Scientist: The target is a recombinase family protein from Streptosporangium, possibly just one domain of it.

Target sequence: MTSPSELLDTSPTRAIGYMCIAADTDPVEIAQLREGISAYAAGKGLHLLDVLIDTSGAGTSAFAELIEALREQDASVVIVPAITHLARFPGLQQALIGLLKDARALVMEIVPQVIPLQHDGGQL

Starting nanobody, numbered sequentially: QVQLQESGGGLVQAGGSLRLSCVASGRISDDYDTVWFRQAPGKERKFVAAILDGAPFYAESVKGRFTISRDNAKNTVHLQMNSLKPEDTAVYYCHSIDNDTDESYWGKGTQVTVSS

Here is the predicted structure of the unmutated complex.
Amino acid sequence: MTSPSELLDTSPTRAIGYMCIAADTDPVEIAQLREGISAYAAGKGLHLLDVLIDTSGAGTSAFAELIEALREQDASVVIVPAITHLARFPGLQQALIGLLKDARALVMEIVPQVIPLQHDGGQL
Amino acid sequence: QVQLQESGGGLVQAGGSLRLSCVASGRISDDYDTVWFRQAPGKERKFVAAILDGAPFYAESVKGRFTISRDNAKNTVHLQMNSLKPEDTAVYYCHSIDNDTDESYWGKGTQVTVSS
């Protein structure tokens, strides 16, 4: 006999943080961004599993790692400080959001708490 | 100065195949990402496929039918399009991002037309 509680998933939604920083970013700034992600997850009732850092400063070099981590850790939320941490260009932002949705992950954005030093190239 | 040029478009019947190429000329670094977009007349530009940090990604609508690959020796990215449908009709654009110089480039596009 299956109980009603076994049919319902009451576990906190599992999340991975993702941020893009320049390689020479001040460690204090990195710690502040990590703390921002952690505080956001706690405020939303999310189980934060890890924070992945893309050190390219300009690209999406860690995106494949993010997809793999979501799958391996059964996470369905990606927390970013701002959408520009995912990609600098709006078209690429929408593409990566779509790819994450295909991987069953929703992007959640901490705006306006953090304004990372990032170029906004906002073109197709 | 880097320039991107798409080629390989054309007219094909439904169920057919085309192979698109995006050739980068000029001084693009070895560390670049490439994204294919497409735009049907009167529609917004949509993601098709990408190579990001050497790994391929696909929009759900093309997964299993399209394959993206990169020939580093020729600075060329290919999009193999199989089992084409009329809904795939669009101008296809390549977009490359040079991760060393923080610059991006767009091709001029190549027309793909799939007749029913």
């Amino acid at each position: 006999m299956t109980s009603p509680s076994e049919l319902l998933d009451t576990s906190p939604t599992r999340a991975i943080g993702y941020m893009c920083i320049a390689a020479d970013t001040d460690p204090v700034e990195i710690a502040q961004l990590r703390e921002g992600i952690s505080a956001y997850a706690a405020g939303k009732g999310l189980h934060l599993l890890d924070v992945l850092i893309d050190t390219s400063g300009a690209g999406t070099s860690a995106f494949a790692e993010l997809i793999e981590a979501l799958r391996e850790q059964d996470a369905s939320v990606v927390i970013v400080p701002a959408i520009t941490h995912l990609a600098r260009f709006p078209g690429l932002q929408q593409a990566l959001i779509g790819l994450l949705k295909d991987a069953r992950a929703l992007v959640m954005e901490i705006v306006p708490q953090v304004i990372p030093l990032q170029h906004d190239g906002g073109q197709l | 100065q880097v320039q991107l040029q798409e080629s390989g478009g054309g007219l094909v019947q439904a169920g057919g195949s085309l192979r698109l190429s995006c050739v980068a000329s000029g001084r693009i670094s070895d560390d670049y990402d490439t994204v294919w977009f497409r735009q049907a007349p009167g529609k917004e530009r949509k993601f098709v496929a990408a190579i990001l940090d050497g790994a391929p990604f696909y929009a759900e609508s093309v997964k299993g039918r399209f394959t993206i690959s990169r020939d580093n020796a020729k600075n060329t990215v290919h999009l193999q399009m199989n089992s084409l449908k009329p809904e795939d009709t669009a101008v296809y654009y390549c977009h490359s991002i040079d991760n060393d110089t923080d610059e991006s480039y767009w091709g001029k596009g190549t027309q793909v037309t799939v007749s029913s």

Colleague: All structures and binding effects here are computational predictions, not measurements.

Scientist: The binder's Ser104, in CDR3, rests against the target's Phe89. Does Ser104Asp cost us any binding?

Colleague: No, it gains predicted binding and becomes the baseline. Asp104 still meets Phe89, and the binder's Phe37 picks up the target's Ala95. A negative charge may suit a loop that also carries the target's Arg88, though no new salt bridge appears.

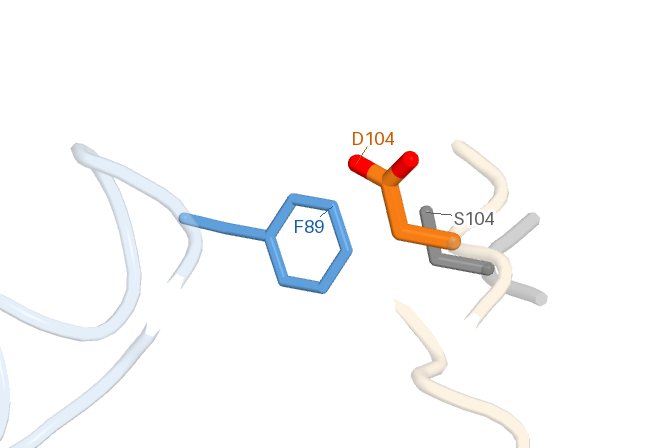
Ser104Asp beside target Phe89, with the old side chain gray, the new one orange and target residues blue. Here and below, any dashes link polar atoms that lie close in one sampled model; the discussion ignores those that don't recur across predictions.

Scientist: With that aspartate on Phe89, in what direction, if any, would Asp104Leu move binding?

Colleague: Downward in the prediction, so Asp104 stays. Leucine also touches Phe89, so the contacts don't explain it; perhaps the charge matters more than a greasy surface.

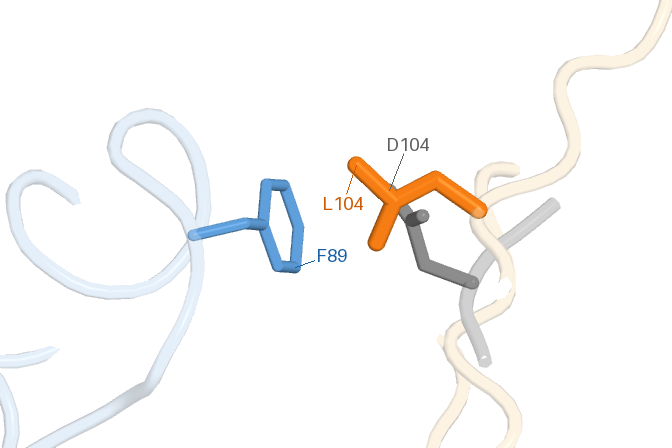
Asp104Leu with target Phe89.

Scientist: The binder's Ile97, also in CDR3, leans on Phe89 too. What happens if we go with Ile97Leu?

Colleague: Predicted binding gets weaker, and we keep isoleucine. Leu97 reaches the target's Leu92 as well as Phe89. The binder's Leu52 also gains Leu92, and its Asn99 hydrogen-bonds to Arg88. Those additions don't account for a loss, but leucine's different branching may fit less comfortably.

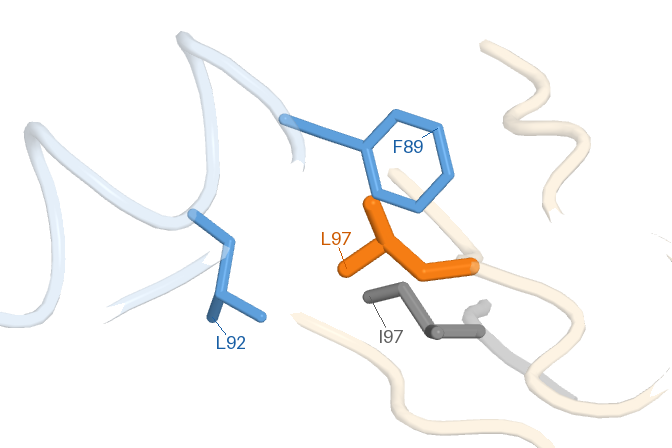
Ile97Leu with target Phe89 and Leu92.

Scientist: In the binder's CDR1, Asp31 has no lasting contact. In CDR2, Ala55 grazes the target's Ala64, while Phe57 lies against Phe63, Ala64 and Leu99. Would you expect Asp31Asn/Ala55Leu/Phe57Tyr to loosen the hold?

Colleague: No, the modelled hold tightens, and all three enter the baseline. Asn31 stays free, Leu55 only grazes Ala64, and Tyr57 keeps Phe63 and Leu99. The binder's His95 gains the target's Gly91. Tyrosine preserves the ring while adding a polar tip, but no single substitution can take the credit.

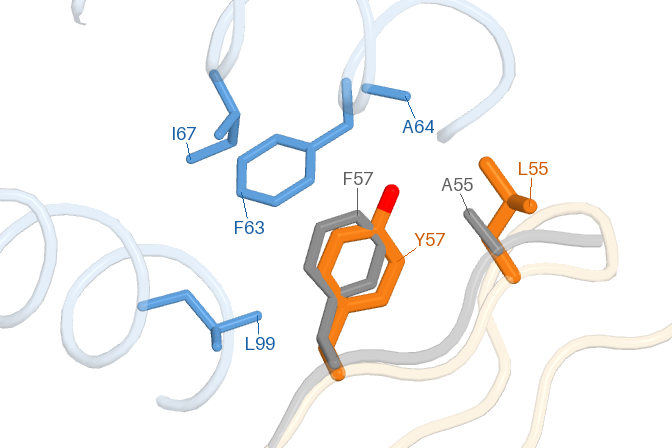
Phe57Tyr and Ala55Leu with target Phe63, Ala64, Ile67 and Leu99.

Scientist: The binder's Leu52, in CDR2, now brushes the target's Thr60, Phe63, Leu92, Leu96 and Leu99. Does Leu52Asp cost us anything?

Colleague: Yes, a great deal of predicted binding, so leucine stays. The variant has no reliable bound arrangement. Burying a charge among mostly hydrophobic residues is probably too costly.

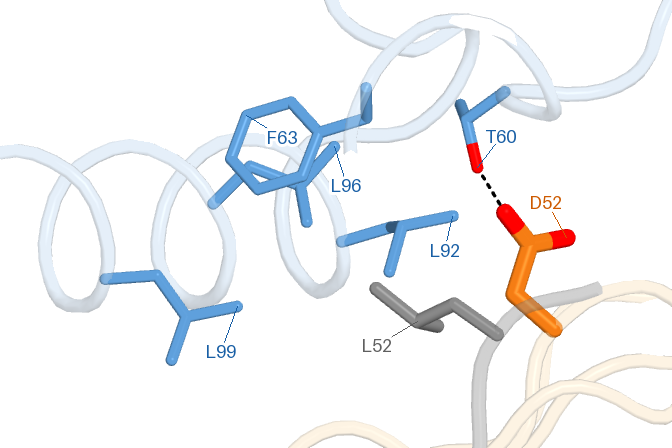
Leu52Asp with target Thr60, Phe63, Leu92, Leu96 and Leu99.

Scientist: Ile97 currently contacts both Phe89 and Leu92. Which way, if any, would Ile97Val move binding?

Colleague: Upward in the prediction, and Val97 joins the baseline. It keeps both contacts, while the binder's Leu52 settles onto the target's Leu96. Since valine beats isoleucine and leucine trails it, this spot seems to favor a compact side chain branched near the backbone.

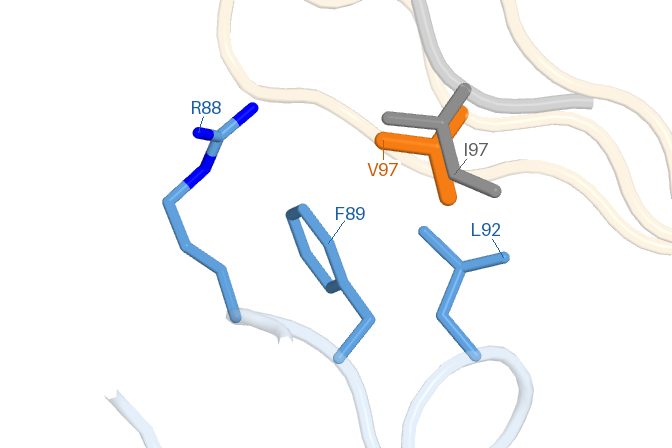
Ile97Val with target Arg88, Phe89 and Leu92.

Scientist: The binder's Leu55 skims Ala64, Tyr57 sits on Phe63 and Leu99, and Glu103 in CDR3 just reaches Phe89. What happens with Leu55Ala/Tyr57Phe/Glu103Asp?

Colleague: Computed binding weakens, so the baseline stands. Ala55 has no lasting contact, Phe57 adds Ala64, and Asp103 still skims Phe89. Val97 loses Leu92. Undoing the earlier CDR2 substitutions may be responsible, but this variant can't separate the three.

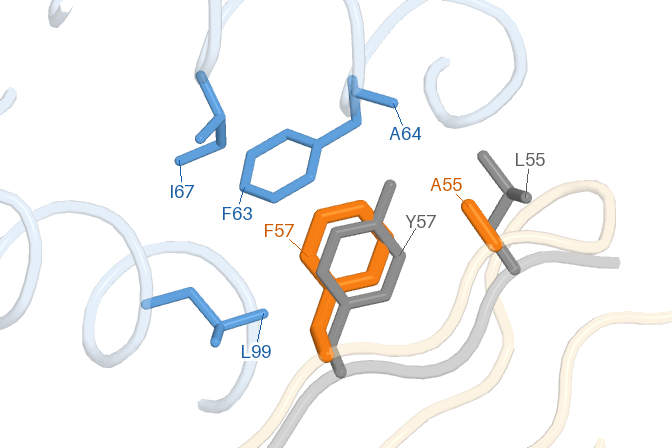
Tyr57Phe and Leu55Ala with target Phe63, Ala64, Ile67 and Leu99.

Scientist: Leu52 now contacts Phe63 and Leu96, and its CDR2 neighbor Asp53 meets the target's Ser61. Would Leu52Val/Asp53Tyr loosen the hold?

Colleague: Yes, the predicted hold loosens sharply, and neither is kept. Val52 trades Phe63 for Leu92, Tyr53 stays on Ser61, and the binder shifts. Its Asp33 loses a hydrogen bond to the target's Thr60, while its Phe37 and Arg45 let go of Gln94. Shortening one side chain and enlarging the next may upset the loop's seating.

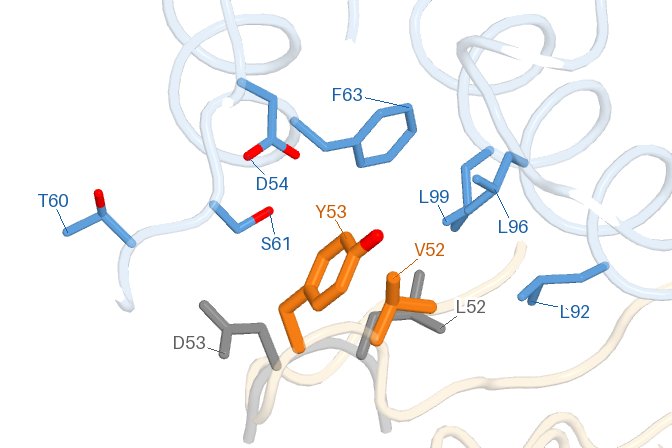
Leu52Val and Asp53Tyr with target Asp54, Thr60, Ser61, Phe63, Leu92, Leu96 and Leu99.

Scientist: The binder's Tyr58, in CDR2, lightly touches the target's Leu99 and Asp102, and Asp104 remains on Phe89. Is there a cost to Tyr58Asn/Asp104Leu?

Colleague: Yes, a large predicted loss, so both are dropped. Asn58 brushes only Leu99, Leu104 keeps Phe89, and the binder's Trp106 leaves Gly91. Leu104 was already unfavorable alone, so we can't tell how much Asn58 adds.

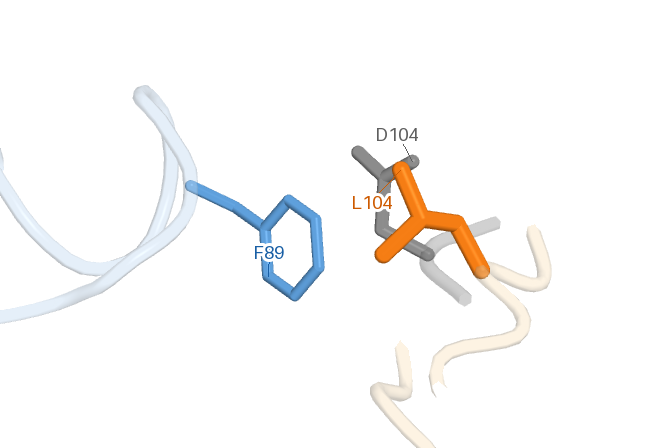
Asp104Leu, one of the variant's substitutions, with target Phe89.

Scientist: Tyr57 covers Phe63 and Leu99. In what direction, if any, would Tyr57Gly move binding?

Colleague: Steeply downward in the prediction, so tyrosine stays. Gly57 scarcely reaches Leu99, and the binder repositions. Its Leu52 gains Leu99, and Asp53 hydrogen-bonds to the backbone of Phe63 and Ala64. However, its Phe47 loses Leu99, and Phe37 and Arg45 lose Gln94. The ring probably helps seat the whole binding face.

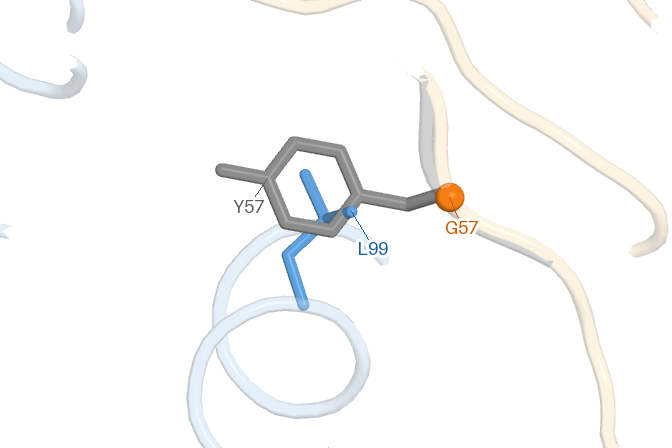
Tyr57Gly with target Leu99, the old binder superimposed on the new pose.

Scientist: In CDR3, Asn99 touches the target's Ala58, and Thr101 has no persistent partner. What happens if we go with Asn99Lys/Thr101Ala?

Colleague: Predicted binding improves, and the pair enters the baseline. Lys99 keeps Ala58 and adds a hydrogen bond to Thr60, while Ala101 stays free. Lysine's reach is a plausible explanation, though neither substitution appears alone.

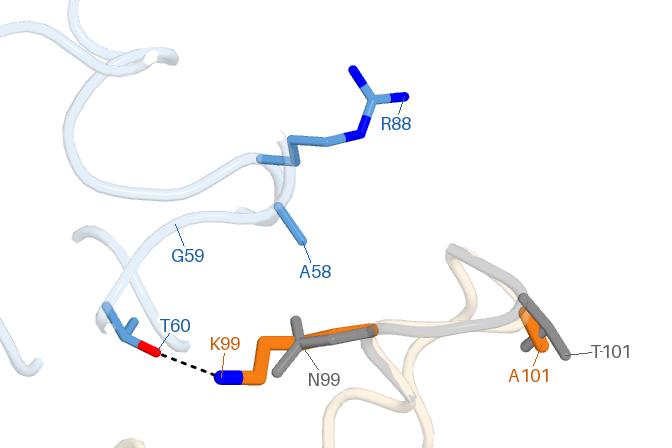
Asn99Lys and Thr101Ala with target Ala58, Gly59, Thr60 and Arg88.

Scientist: Tyr57 now hydrogen-bonds to Ala64's backbone besides covering Phe63 and Leu99, and Val97 contacts Phe89 and Leu92. Would you expect Tyr57Leu/Val97Ile to loosen the hold?

Colleague: Yes, greatly, in the prediction, so the baseline is unchanged. Ile97 keeps both contacts, but Leu57 retains only Leu99. The binder's Asp33 also loses Thr60, and Leu52 loses Phe63. The missing ring and hydroxyl probably matter, although isoleucine already trailed valine at 97.

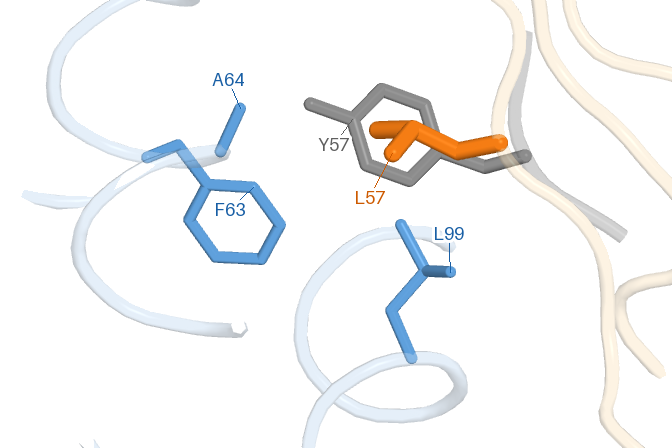
Tyr57Leu with target Phe63, Ala64 and Leu99.

Scientist: Asp104 still lies against Phe89. On this baseline, does Asp104Leu alone cost us anything?

Colleague: Yes, predicted binding falls heavily, and aspartate stays. Leu104 keeps Phe89, but the binder's Phe37 loses Gln94, Leu52 loses Leu96, and Glu60 stops resting against the target's Asp102. Aspartate may help position CDR3, with effects across the interface.

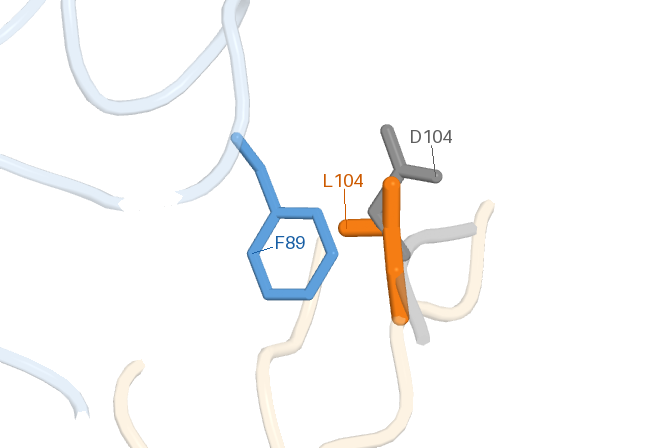
Asp104Leu with target Phe89.

Scientist: Given Tyr57's contacts with Phe63, Leu99 and the Ala64 backbone, which way, if any, would Tyr57Pro move binding?

Colleague: Far downward in the prediction, so Tyr57 remains. Proline holds only Leu99, and again Asp33 loses Thr60 and Leu52 loses Phe63. Like glycine and leucine, it lacks an aromatic ring, which seems necessary to span this patch. It may also strain the backbone.

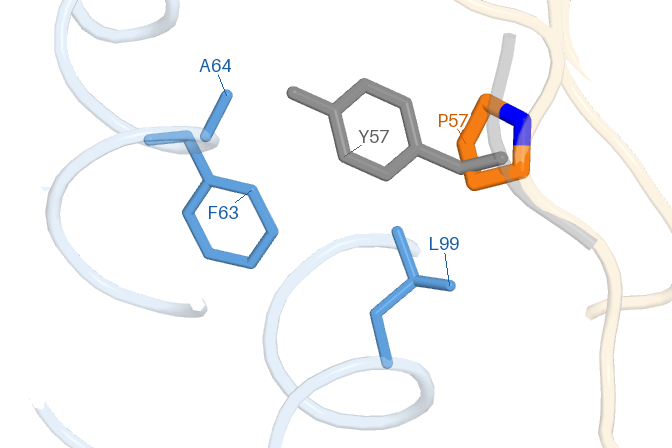
Tyr57Pro with target Phe63, Ala64 and Leu99.

Scientist: Glu103 makes only glancing contact with Phe89. What happens with Glu103Asp by itself?

Colleague: Nothing really; predicted binding is roughly unchanged, and we keep glutamate. Asp103 has the same charge and light contact. That suggests the loss with Leu55Ala/Tyr57Phe/Glu103Asp came from CDR2, although the baseline differed then.

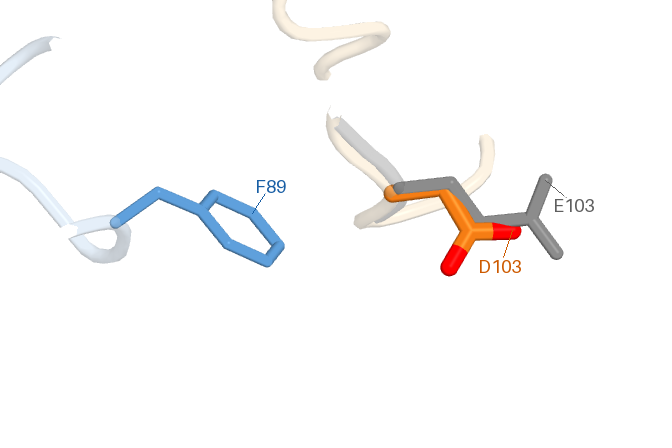
Glu103Asp with target Phe89.

Scientist: The binder's own Asp102, in CDR3, lies against Arg88 and Phe89 and forms a salt bridge with Arg88. Would Asp102Gly loosen the hold?

Colleague: No, the modelled hold is about the same, and the baseline keeps Asp102. Glycine hardly touches either residue, but Lys99 gains a hydrogen bond to the backbone of the target's Gly59. That may compensate, or the salt bridge may simply contribute little.

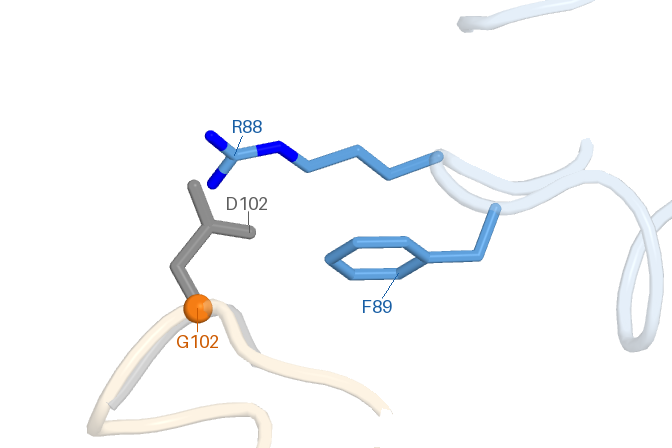
Asp102Gly with target Arg88 and Phe89.

Scientist: Which design comes out best overall?

Colleague: The one carrying Asp31Asn/Ala55Leu/Phe57Tyr/Ile97Val/Asn99Lys/Thr101Ala/Ser104Asp. It is predicted to bind far better than the start, with a confidently modelled interface.

Final sequence: QVQLQESGGGLVQAGGSLRLSCVASGRISDNYDTVWFRQAPGKERKFVAAILDGLPYYAESVKGRFTISRDNAKNTVHLQMNSLKPEDTAVYYCHSVDKDADEDYWGKGTQVTVSS

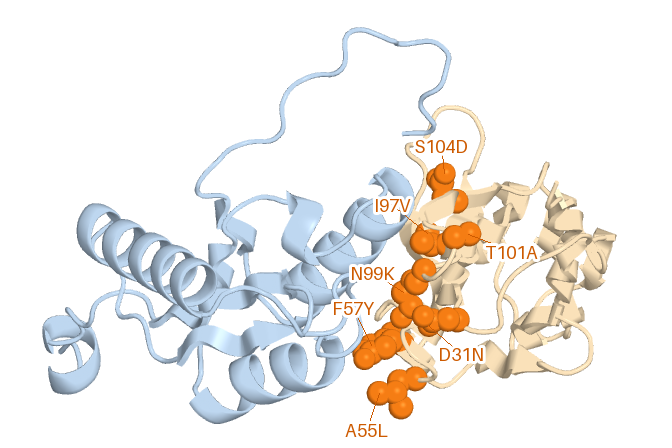
The final complex, with the target pale blue, the binder pale orange and side chains that differ from the start as orange spheres.

Scientist: So what does this target want from a binder?

Colleague: The predictions favor hydrophobic coverage of its helical patch, with polar contacts around it. On the binder, that means an aromatic ring at 57, tyrosine in the best design, across the target's Phe63 and Leu99. It also means leucine at 52 against Phe63 and Leu96, and a compact valine at 97 against Phe89 and Leu92. The binder's Val35, Phe37, Phe47, His95 and Trp106 cover the helix from Gly91 to Leu99, though their roles go untested.

Among polar residues, the predictions favor aspartate at 104 beside Phe89. The binder's Asp33 and Lys99 hydrogen-bond to Thr60, and its Arg45 to Gln94, though their individual worth is unknown. Binder positions 102 and 103 tolerate the substitutions tried.

The predictions argue against burying a charge at 52, pairing valine there with tyrosine at 53, removing the aromatic ring at 57, enlarging 97, or putting leucine at 104.